Minibinder variants against an Aspergillus transcription factor domain protein

The target was a fungal-specific transcription factor domain-containing protein from Aspergillus. Its binding site was a largely helical surface, with nonpolar side chains interspersed with charged ones and adjoining loops that offered backbone hydrogen bonds. The binder was a 63-residue minibinder with two helices and a loop at each end.

Target sequence: MRRRSVLSHLPQHLERLLKAPISLDCANEARFVLATVLLLYNLELLSAKTTQWRLHIQGARAIIQWKLQAIGLHRPPDVADNFLRYEYYFTAVFNGLTTFDATYDVIDDIPINDKIAVFGDFVRIMHCVTRAERINFSGSPNTETTRVEDVVGEIETARDRALQLNHIIRFQYPDARHDFEHLTHMYYHASLIYSHRVLSDPAPSQELIQASRDAILDHLSHLIDLAYFAHDLVWPLFVCGTECRGSPDKQDTIERALLGVIRLSGSLDRRRFLSFLRMFWQLDCGDRENTTNPSFHQSFCLGNSPQSHRVFPLFPNR

Starting binder sequence: MSFFPFSDDPEEQRRFVKRSKVFRKVLNSALKNGPESEESIRLFERWIDILQGEDDSDEDAYI

A model of the two together, with the target as the first chain:
């Protein structure tokens, strides 16, 4: 019953936590505050009705940094704290894939070396790619450039690790293991498309992009039941969809899959992605009216940081 | 659950799945019924119990 009031008393808990000296009692209270902040952050992103998500993600970042400082002296990380830290990290990285705001910051040094997160390497790699783009856009490209060839090697290693670990995951249904393998390949190819679009100089090979797009579509056709991983399918389907301009049959396939995910999501629906893709595909016809956006293709490529989506991020959920 | 933690311990896998599934149930209820609705508060309290290791139910424990 005391926990019921955390949602209604969050501002008071946050004030006490940030002003108090670091102690074990503060560390335990921080878990409840972090859980509540992550919940509110996701609600705002999914509802698309407020711009307070930046405030909540900054609050979560501050609490995680405070907890890392407090914990690192005396005890191993709590399993629940690690779950919440990974939820923060994964949600923040995916939200950042389309958020072109230099003040948006993510904790980079979340340790995934203990093999806790099967897809954690994909997420870390995508974050590194996104940060490289923002450094390049800031006009200070003075030191090192991240090379796409090195990132491709890391993505290949991430795929191979996830496939090896698939046999250890305990699935209730054998069909879920089958679909998880195809999902892994879809993330592999989506990560290749994203990385080549962001990092290749002067431009990525269209043959490489189209091969990965077509591979995602092929893996999609082998899924037995979208319900097993509906929430995980949005990003690879969206990335694939942005490469389907001029291909009505492929656009239809992506639209049907996203409509299926929307029907399965209940209130967690993903209509925002489908609406964006429909608009993006129509601009394919040489639309003379460019909105305030230079190009939706450039917006998706993410390496060019257009201002078109400062209010509503395209990837509000992992 | 594509971000499923790697562990060969079935109990650790079970606890992770519960944390993740109940979190999504909290979000879904908060969007559908409002975050202060009785159902949303009940689910949030259960989620907190799961985070603390204080829920031994097998409900929501499997993919």

All structures and outcomes were computed rather than measured, with changes in binding reflecting how a structure predictor rated each variant's interface. Each variant was made from, and compared with, the best design up to that point, called the working design.

The swap E54Q was predicted to be tolerated, ranking about level with the start. Neither glutamate nor glutamine held a steady target contact from this position in the binder's C-terminal loop, which may be why removing the charge mattered little. New contacts from binder Ser2 to target Arg318 and from binder Asp8 to target Ile168 brought no net benefit, and the start remained the working design.

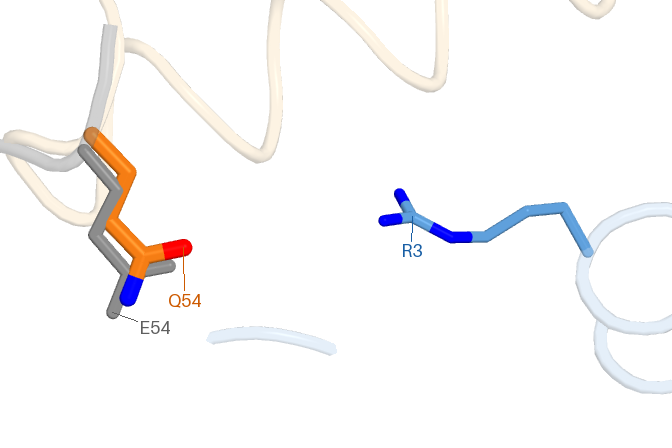
E54Q is shown with target Arg3, with the old side chain in gray, the new one in orange and the target residue in blue. The close-ups each come from a single predicted structure, whose polar contacts are dashed; only those that persist from model to model count as bonds in the text.

Together, F23V, L27F and L51H were strongly disfavored by the calculation. In the working design, Phe23 of helix 1 lay against target Leu39 and Glu87, binder Leu27 against target Leu39, Asn42 and Leu43, and Leu51 of helix 2 against target Ala80, Phe83 and Leu84. The variant could not be placed reliably on the target and was dropped. Shrinking one side chain, enlarging another and making a third polar probably spoiled a close, mostly hydrophobic fit, though no single swap could be blamed.

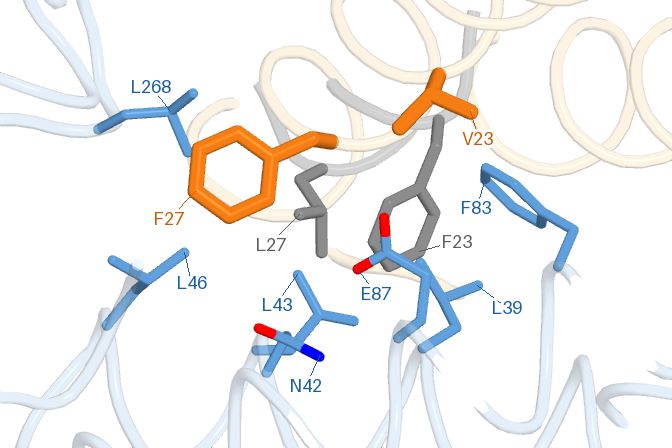
L27F and F23V are laid onto the earlier design's pose, near target Leu39, Asn42, Leu43 and Glu87.

For F3I, F23I and E54K, the predicted effect was strongly negative. Binder Phe3, in the N-terminal loop, had rested on target Phe90, and binder Phe23 on target Leu39 and Glu87, while binder Glu54 had no regular partner. The variant's binding position was uncertain, and it was set aside. The loss of two aromatic rings was a plausible cause, but could not be separated from the charge reversal.

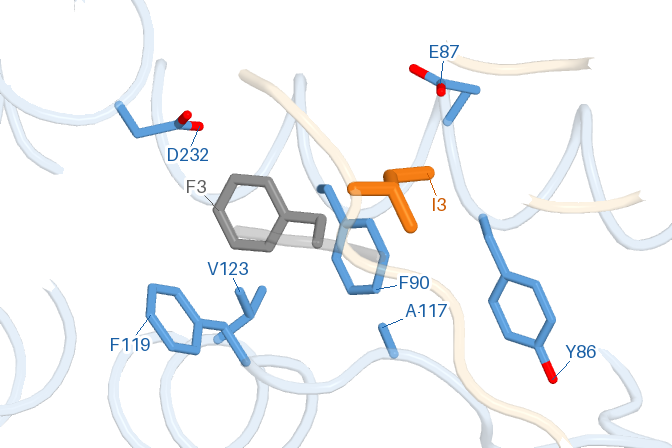
F3I is shown with target Tyr86, Glu87, Phe90 and Phe119.

The variant with S2F, P5Y and S7T was far inferior by the score. All three original residues, in the binder's N-terminal loop, had only grazed the target. The new Phe2 met target Asp232 and the new Tyr5 paired its backbone with target Ile116, while binder Thr7 found no steady partner. Meanwhile binder Phe4 left target Ile169, and binder Gln13 lost its hydrogen bonds to the backbone of target Ile168 and Arg170. The swaps may have shifted the loop at the expense of existing contacts, and none was kept.

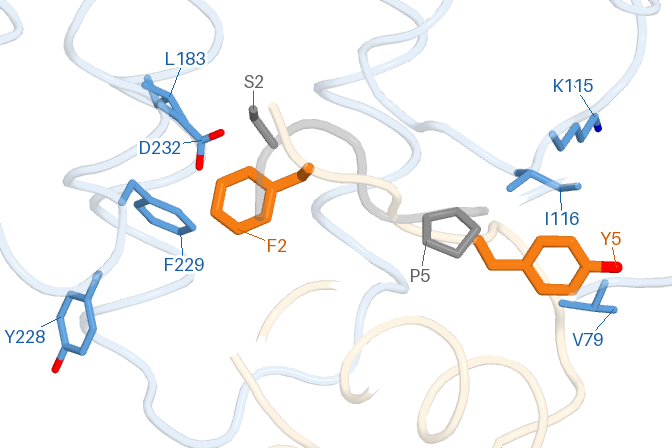
S2F and P5Y are shown with target Lys115, Ile116, Phe229 and Asp232.

Q52V, in helix 2, was predicted to be damaging. Binder Gln52 had formed a hydrogen bond with target Arg31, whereas valine, which has no polar side-chain group, only brushed it. Binder Leu51 also lost touch with target Ala80. Added packing along helix 1 evidently did not compensate, and the working design was unchanged.

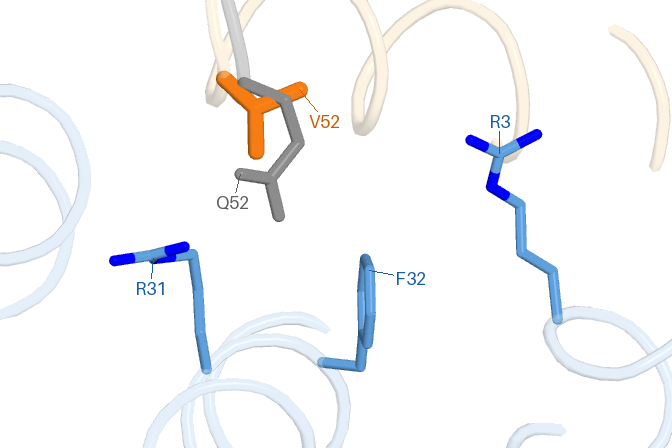
Q52V is shown with target Arg3, Arg31 and Phe32.

The calculation disfavored Q52I as well, and it was not adopted. Isoleucine likewise made only glancing contact with target Arg31. This time binder Leu51 kept its contacts, which pointed to the missing hydrogen bond as a shared cause. Both replacements also branch at the beta carbon, a shape that tends to suit helices less well.

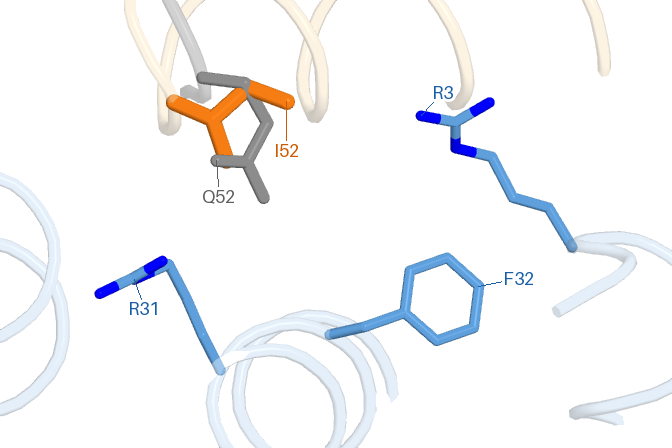
Q52I is shown beside target Arg3, Arg31 and Phe32.

Q52N was predicted to be advantageous. Asparagine retained the side-chain amide and the hydrogen bond to target Arg31, supporting the idea that this arginine needed a polar partner. The contacts did not explain why the shorter amide outranked the longer one. Asn52 entered the working design.

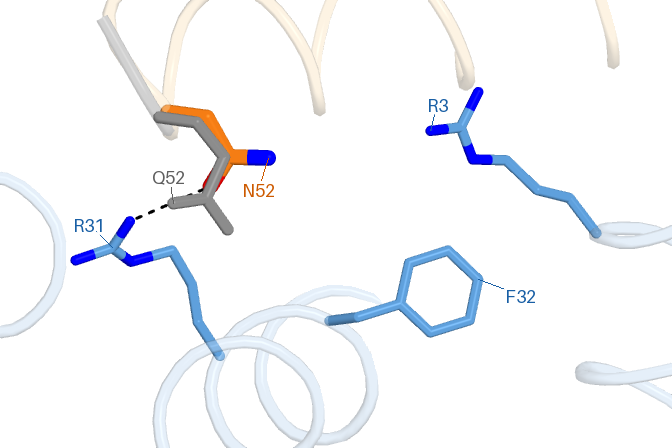
Q52N is drawn with target Arg3, Arg31 and Phe32.

The combined predicted effect of F4L, F6H and F16Y was neutral. Binder Leu4 kept the backbone hydrogen bond to target Val118 and the contact with Ile169, and also reached target Phe171 and Phe180. Binder His6 preserved the backbone pairing with target Ile116 and added a hydrogen bond to target Arg161. In helix 1, Tyr16 leaned on target Phe83 as phenylalanine had. The preserved backbone bonds may have mattered more than the exact side chains, and the swaps were not carried forward.

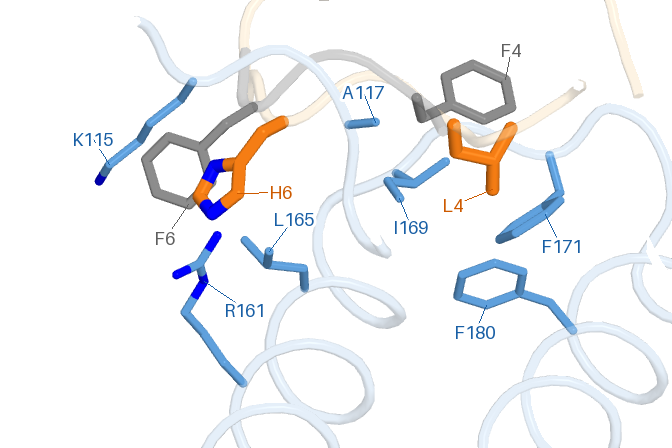
F6H and F4L are shown with target Lys115, Arg161, Leu165, Ile169 and Phe180.

K32D was neither superior nor inferior by the score. Binder Lys32, in helix 1, had only skimmed target Ser267, and aspartate made no lasting contact. The position seemed too peripheral for its charge to matter much, and lysine stayed.

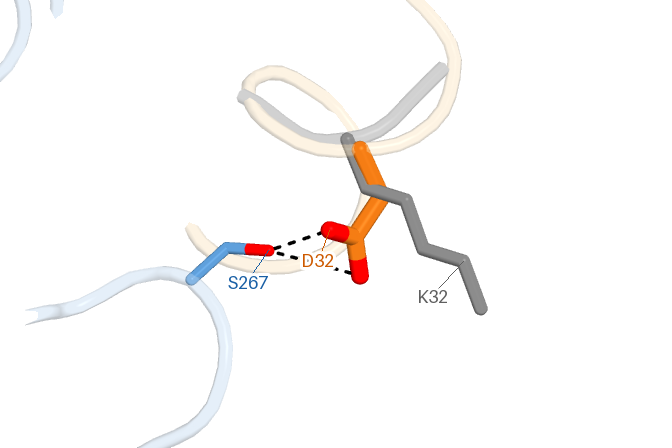
K32D is shown with target Ser267.

On its own, F4I was predicted to be tolerated. Isoleucine reproduced both the backbone hydrogen bond to target Val118 and the packing against target Ile169, suggesting that binder position 4 did not need an aromatic ring. With no gain, the working design stayed as it was.

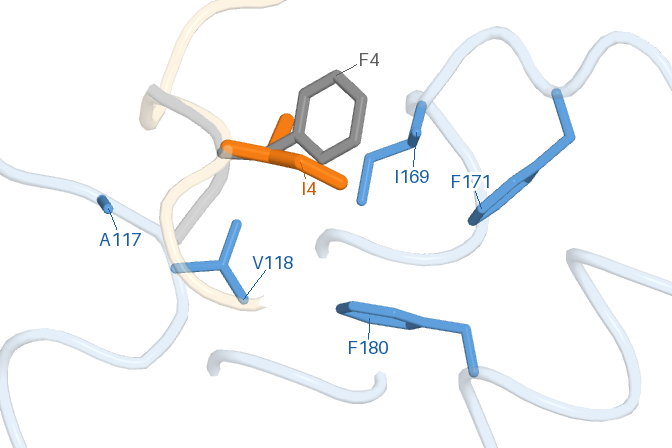
F4I is shown with target Val118, Ile169, Phe171 and Phe180.

P10D was heavily disfavored by the calculation. In the working design, Pro10 sat early in helix 1 against target Arg170. Aspartate made no steady contact there, despite a charge that could in principle pair with arginine. Binder Phe3 gained backbone bonds to target Val118 and Phe119, but binder Phe4, Phe6 and Gln13 lost contacts with target Ile169, Ile116 and Ile168, respectively. The rigid proline may have helped to position the preceding loop, and it was retained.

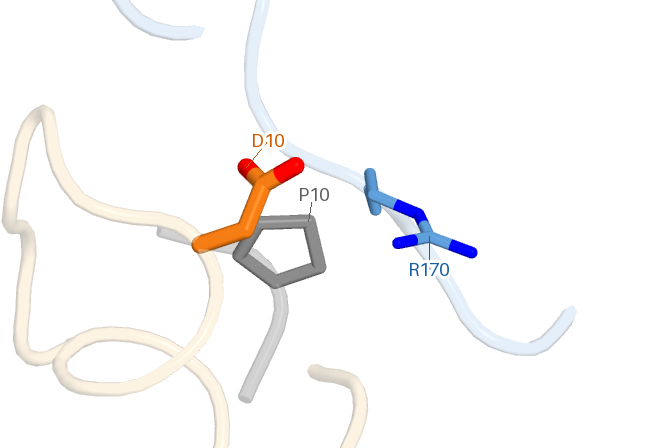
P10D is shown with target Arg170.

For F6N, the predicted effect was negligible. Asparagine still lay against target Lys115, Ile116 and Leu165, kept the backbone pairing with Ile116, and added a hydrogen bond to the Lys115 backbone. As with histidine, a polar residue seemed acceptable at binder position 6 while the main chain stayed paired. The working design kept Phe6.

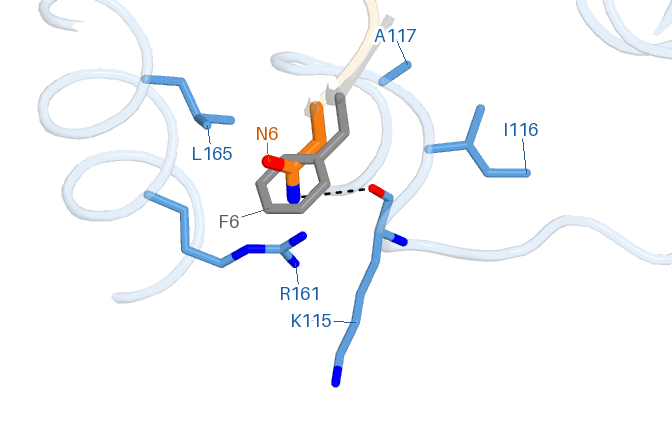
F6N is shown with target Lys115, Ile116 and Leu165.

The combination of F3W, A30R and E45K was predicted to be severely damaging. Binder Phe3 had contacted target Phe90, Ala30 of helix 1 target Leu43, and Glu45 of helix 2 target Arg3. No dependable arrangement of the complex emerged, and the variant was dropped. A bulkier ring, a charge beside a leucine and a lysine facing an arginine were all possible liabilities, but their effects could not be told apart.

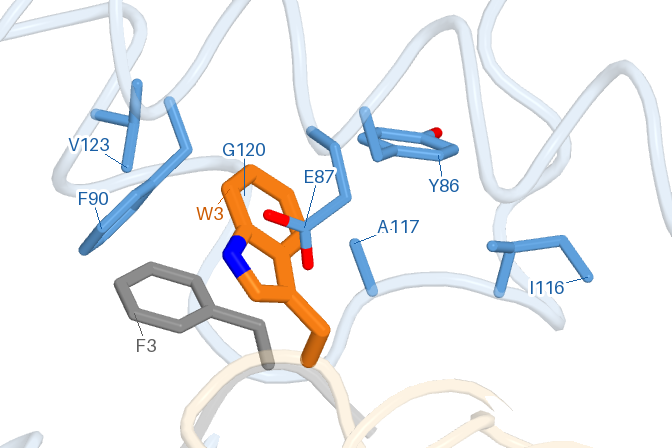
F3W is shown with target Tyr86, Glu87, Phe90 and Ile116.

A30Y, I41E and N52W gave a variant that was inferior by the score. Binder Tyr30 extended beyond target Leu43 to Leu7 and Leu39, and Glu41 of helix 2 added a salt bridge to the existing contact with target Arg4. Binder Trp52 covered target Asn28, Arg31 and Phe32 but gave up the hydrogen bond to Arg31. Binder Phe44 and Leu51 also lost contact with target Thr36 and Ala80, respectively. The result fitted a need for an amide at position 52 without isolating it, and none of the swaps was kept.

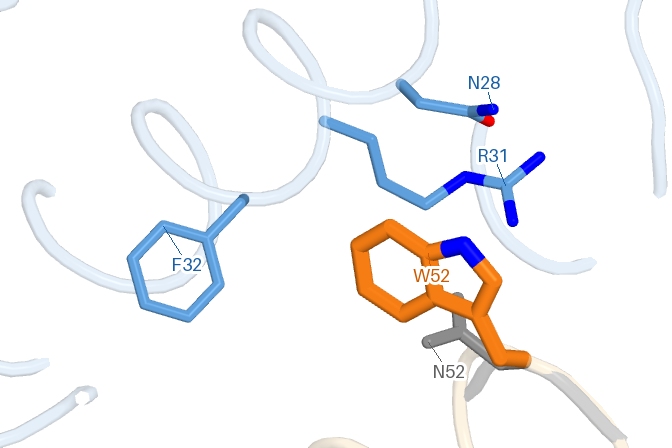
N52W is shown with target Asn28, Arg31 and Phe32.

R19M, in helix 1, was favored by the calculation. Arginine had touched only target Phe83, whereas methionine also reached target Val79 and Ala80. A flexible, uncharged side chain probably suited this nonpolar patch better. The binder's N-terminal region shifted too: its Phe3 formed backbone bonds with target Val118 and Phe119, its Phe4 traded target Ile169 for Phe119, and its Pro10 left target Arg170. Similar changes had accompanied P10D, so they seemed insufficient to explain either outcome. Met19 joined Asn52 in the working design.

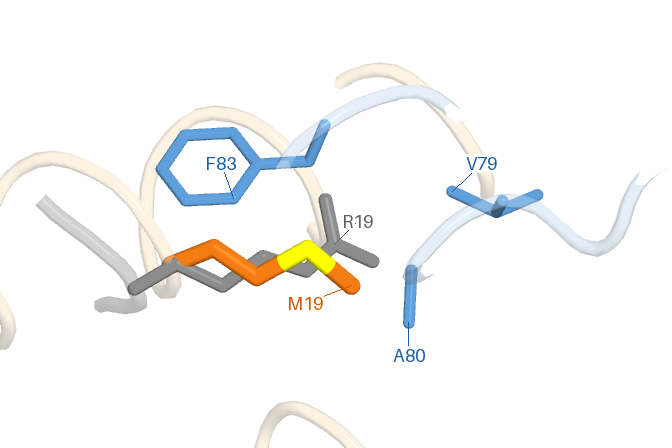
R19M is shown with target Val79, Ala80 and Phe83.

With F4I, D8E and F16L, the predicted effect was positive. Binder Ile4 kept the backbone bond to target Val118 and stayed against target Phe180, Phe229 and Asp232. Binder Leu16 met target Val79, Phe83 and Ile116, as phenylalanine had, and loop position 8 remained without a steady partner. Elsewhere binder Phe3 lost its backbone bonds, while binder Met1 and Ser2 gained hydrogen bonds to target Asn42 and Glu87, respectively. This reseating of the N-terminus may have produced the gain. F4I alone had been neutral in an earlier design and no single swap could be credited, but all three were carried forward.

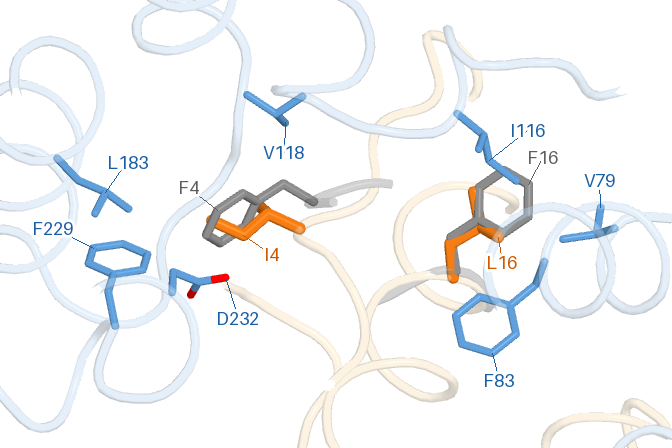
F4I and F16L are shown with target Val79, Phe83, Ile116, Val118 and Phe229.

P5D was disfavored by the calculation. Both proline and aspartate made only faint target contacts from this loop position, but binder Met1 and Ser2 lost their hydrogen bonds to target Asn42 and Glu87. Binder Ser2 bonded to target Asp232 instead, and binder Arg15 came near the like-charged target Arg31. Proline may have held the loop in a useful shape, and it stayed.

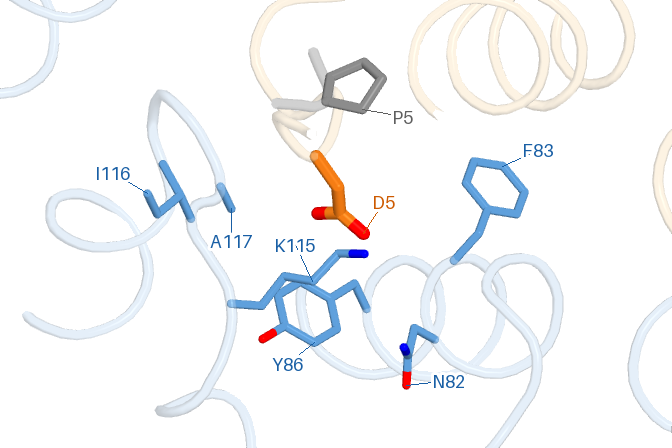
P5D is shown with target Phe83, Tyr86, Ile116 and Ala117.

The best design overall carried F4I, D8E, F16L, R19M and Q52N. It was far superior to the start by the score, and its interface was predicted with confidence.

Final binder sequence: MSFIPFSEDPEEQRRLVKMSKVFRKVLNSALKNGPESEESIRLFERWIDILNGEDDSDEDAYI

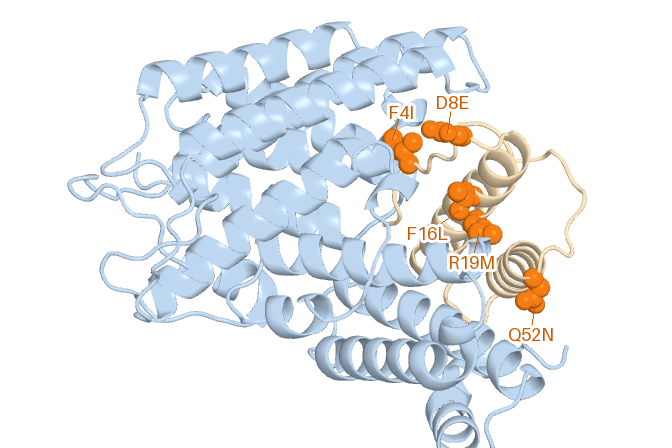
The whole final complex is shown with the target in pale blue, the binder in pale orange and the side chains that differ from the start as orange spheres.

Overall, the predictions favored a nonpolar helical face. Binder Phe23, Leu27, Ala30 and Leu31 covered the region of target Leu39 and Leu43, binder Leu16 and Met19 covered target Val79 and Phe83, and binder Phe44, Trp47, Ile48 and Leu51 spanned target Phe32, Ala35 and Leu84. Single swaps supported methionine over arginine at binder position 19 and an amide, preferably asparagine, at position 52 to bond with target Arg31. In the N-terminal loop, the favored arrangement placed binder Phe3 against target Phe90 and paired the backbone at positions 4 and 6 with target Val118 and Ile116. Position 4 accepted several hydrophobic side chains, and position 6 also accepted polar ones.

The predictions argued against branched hydrophobic residues at binder position 52 and against aspartate in place of binder Pro5 or Pro10. More tentatively, since those swaps came in groups, they argued against bulky rings at binder positions 2 and 5, resizing binder Phe3, Phe23 or Leu27, adding polarity to the nonpolar face, and placing a positive charge opposite target Arg3.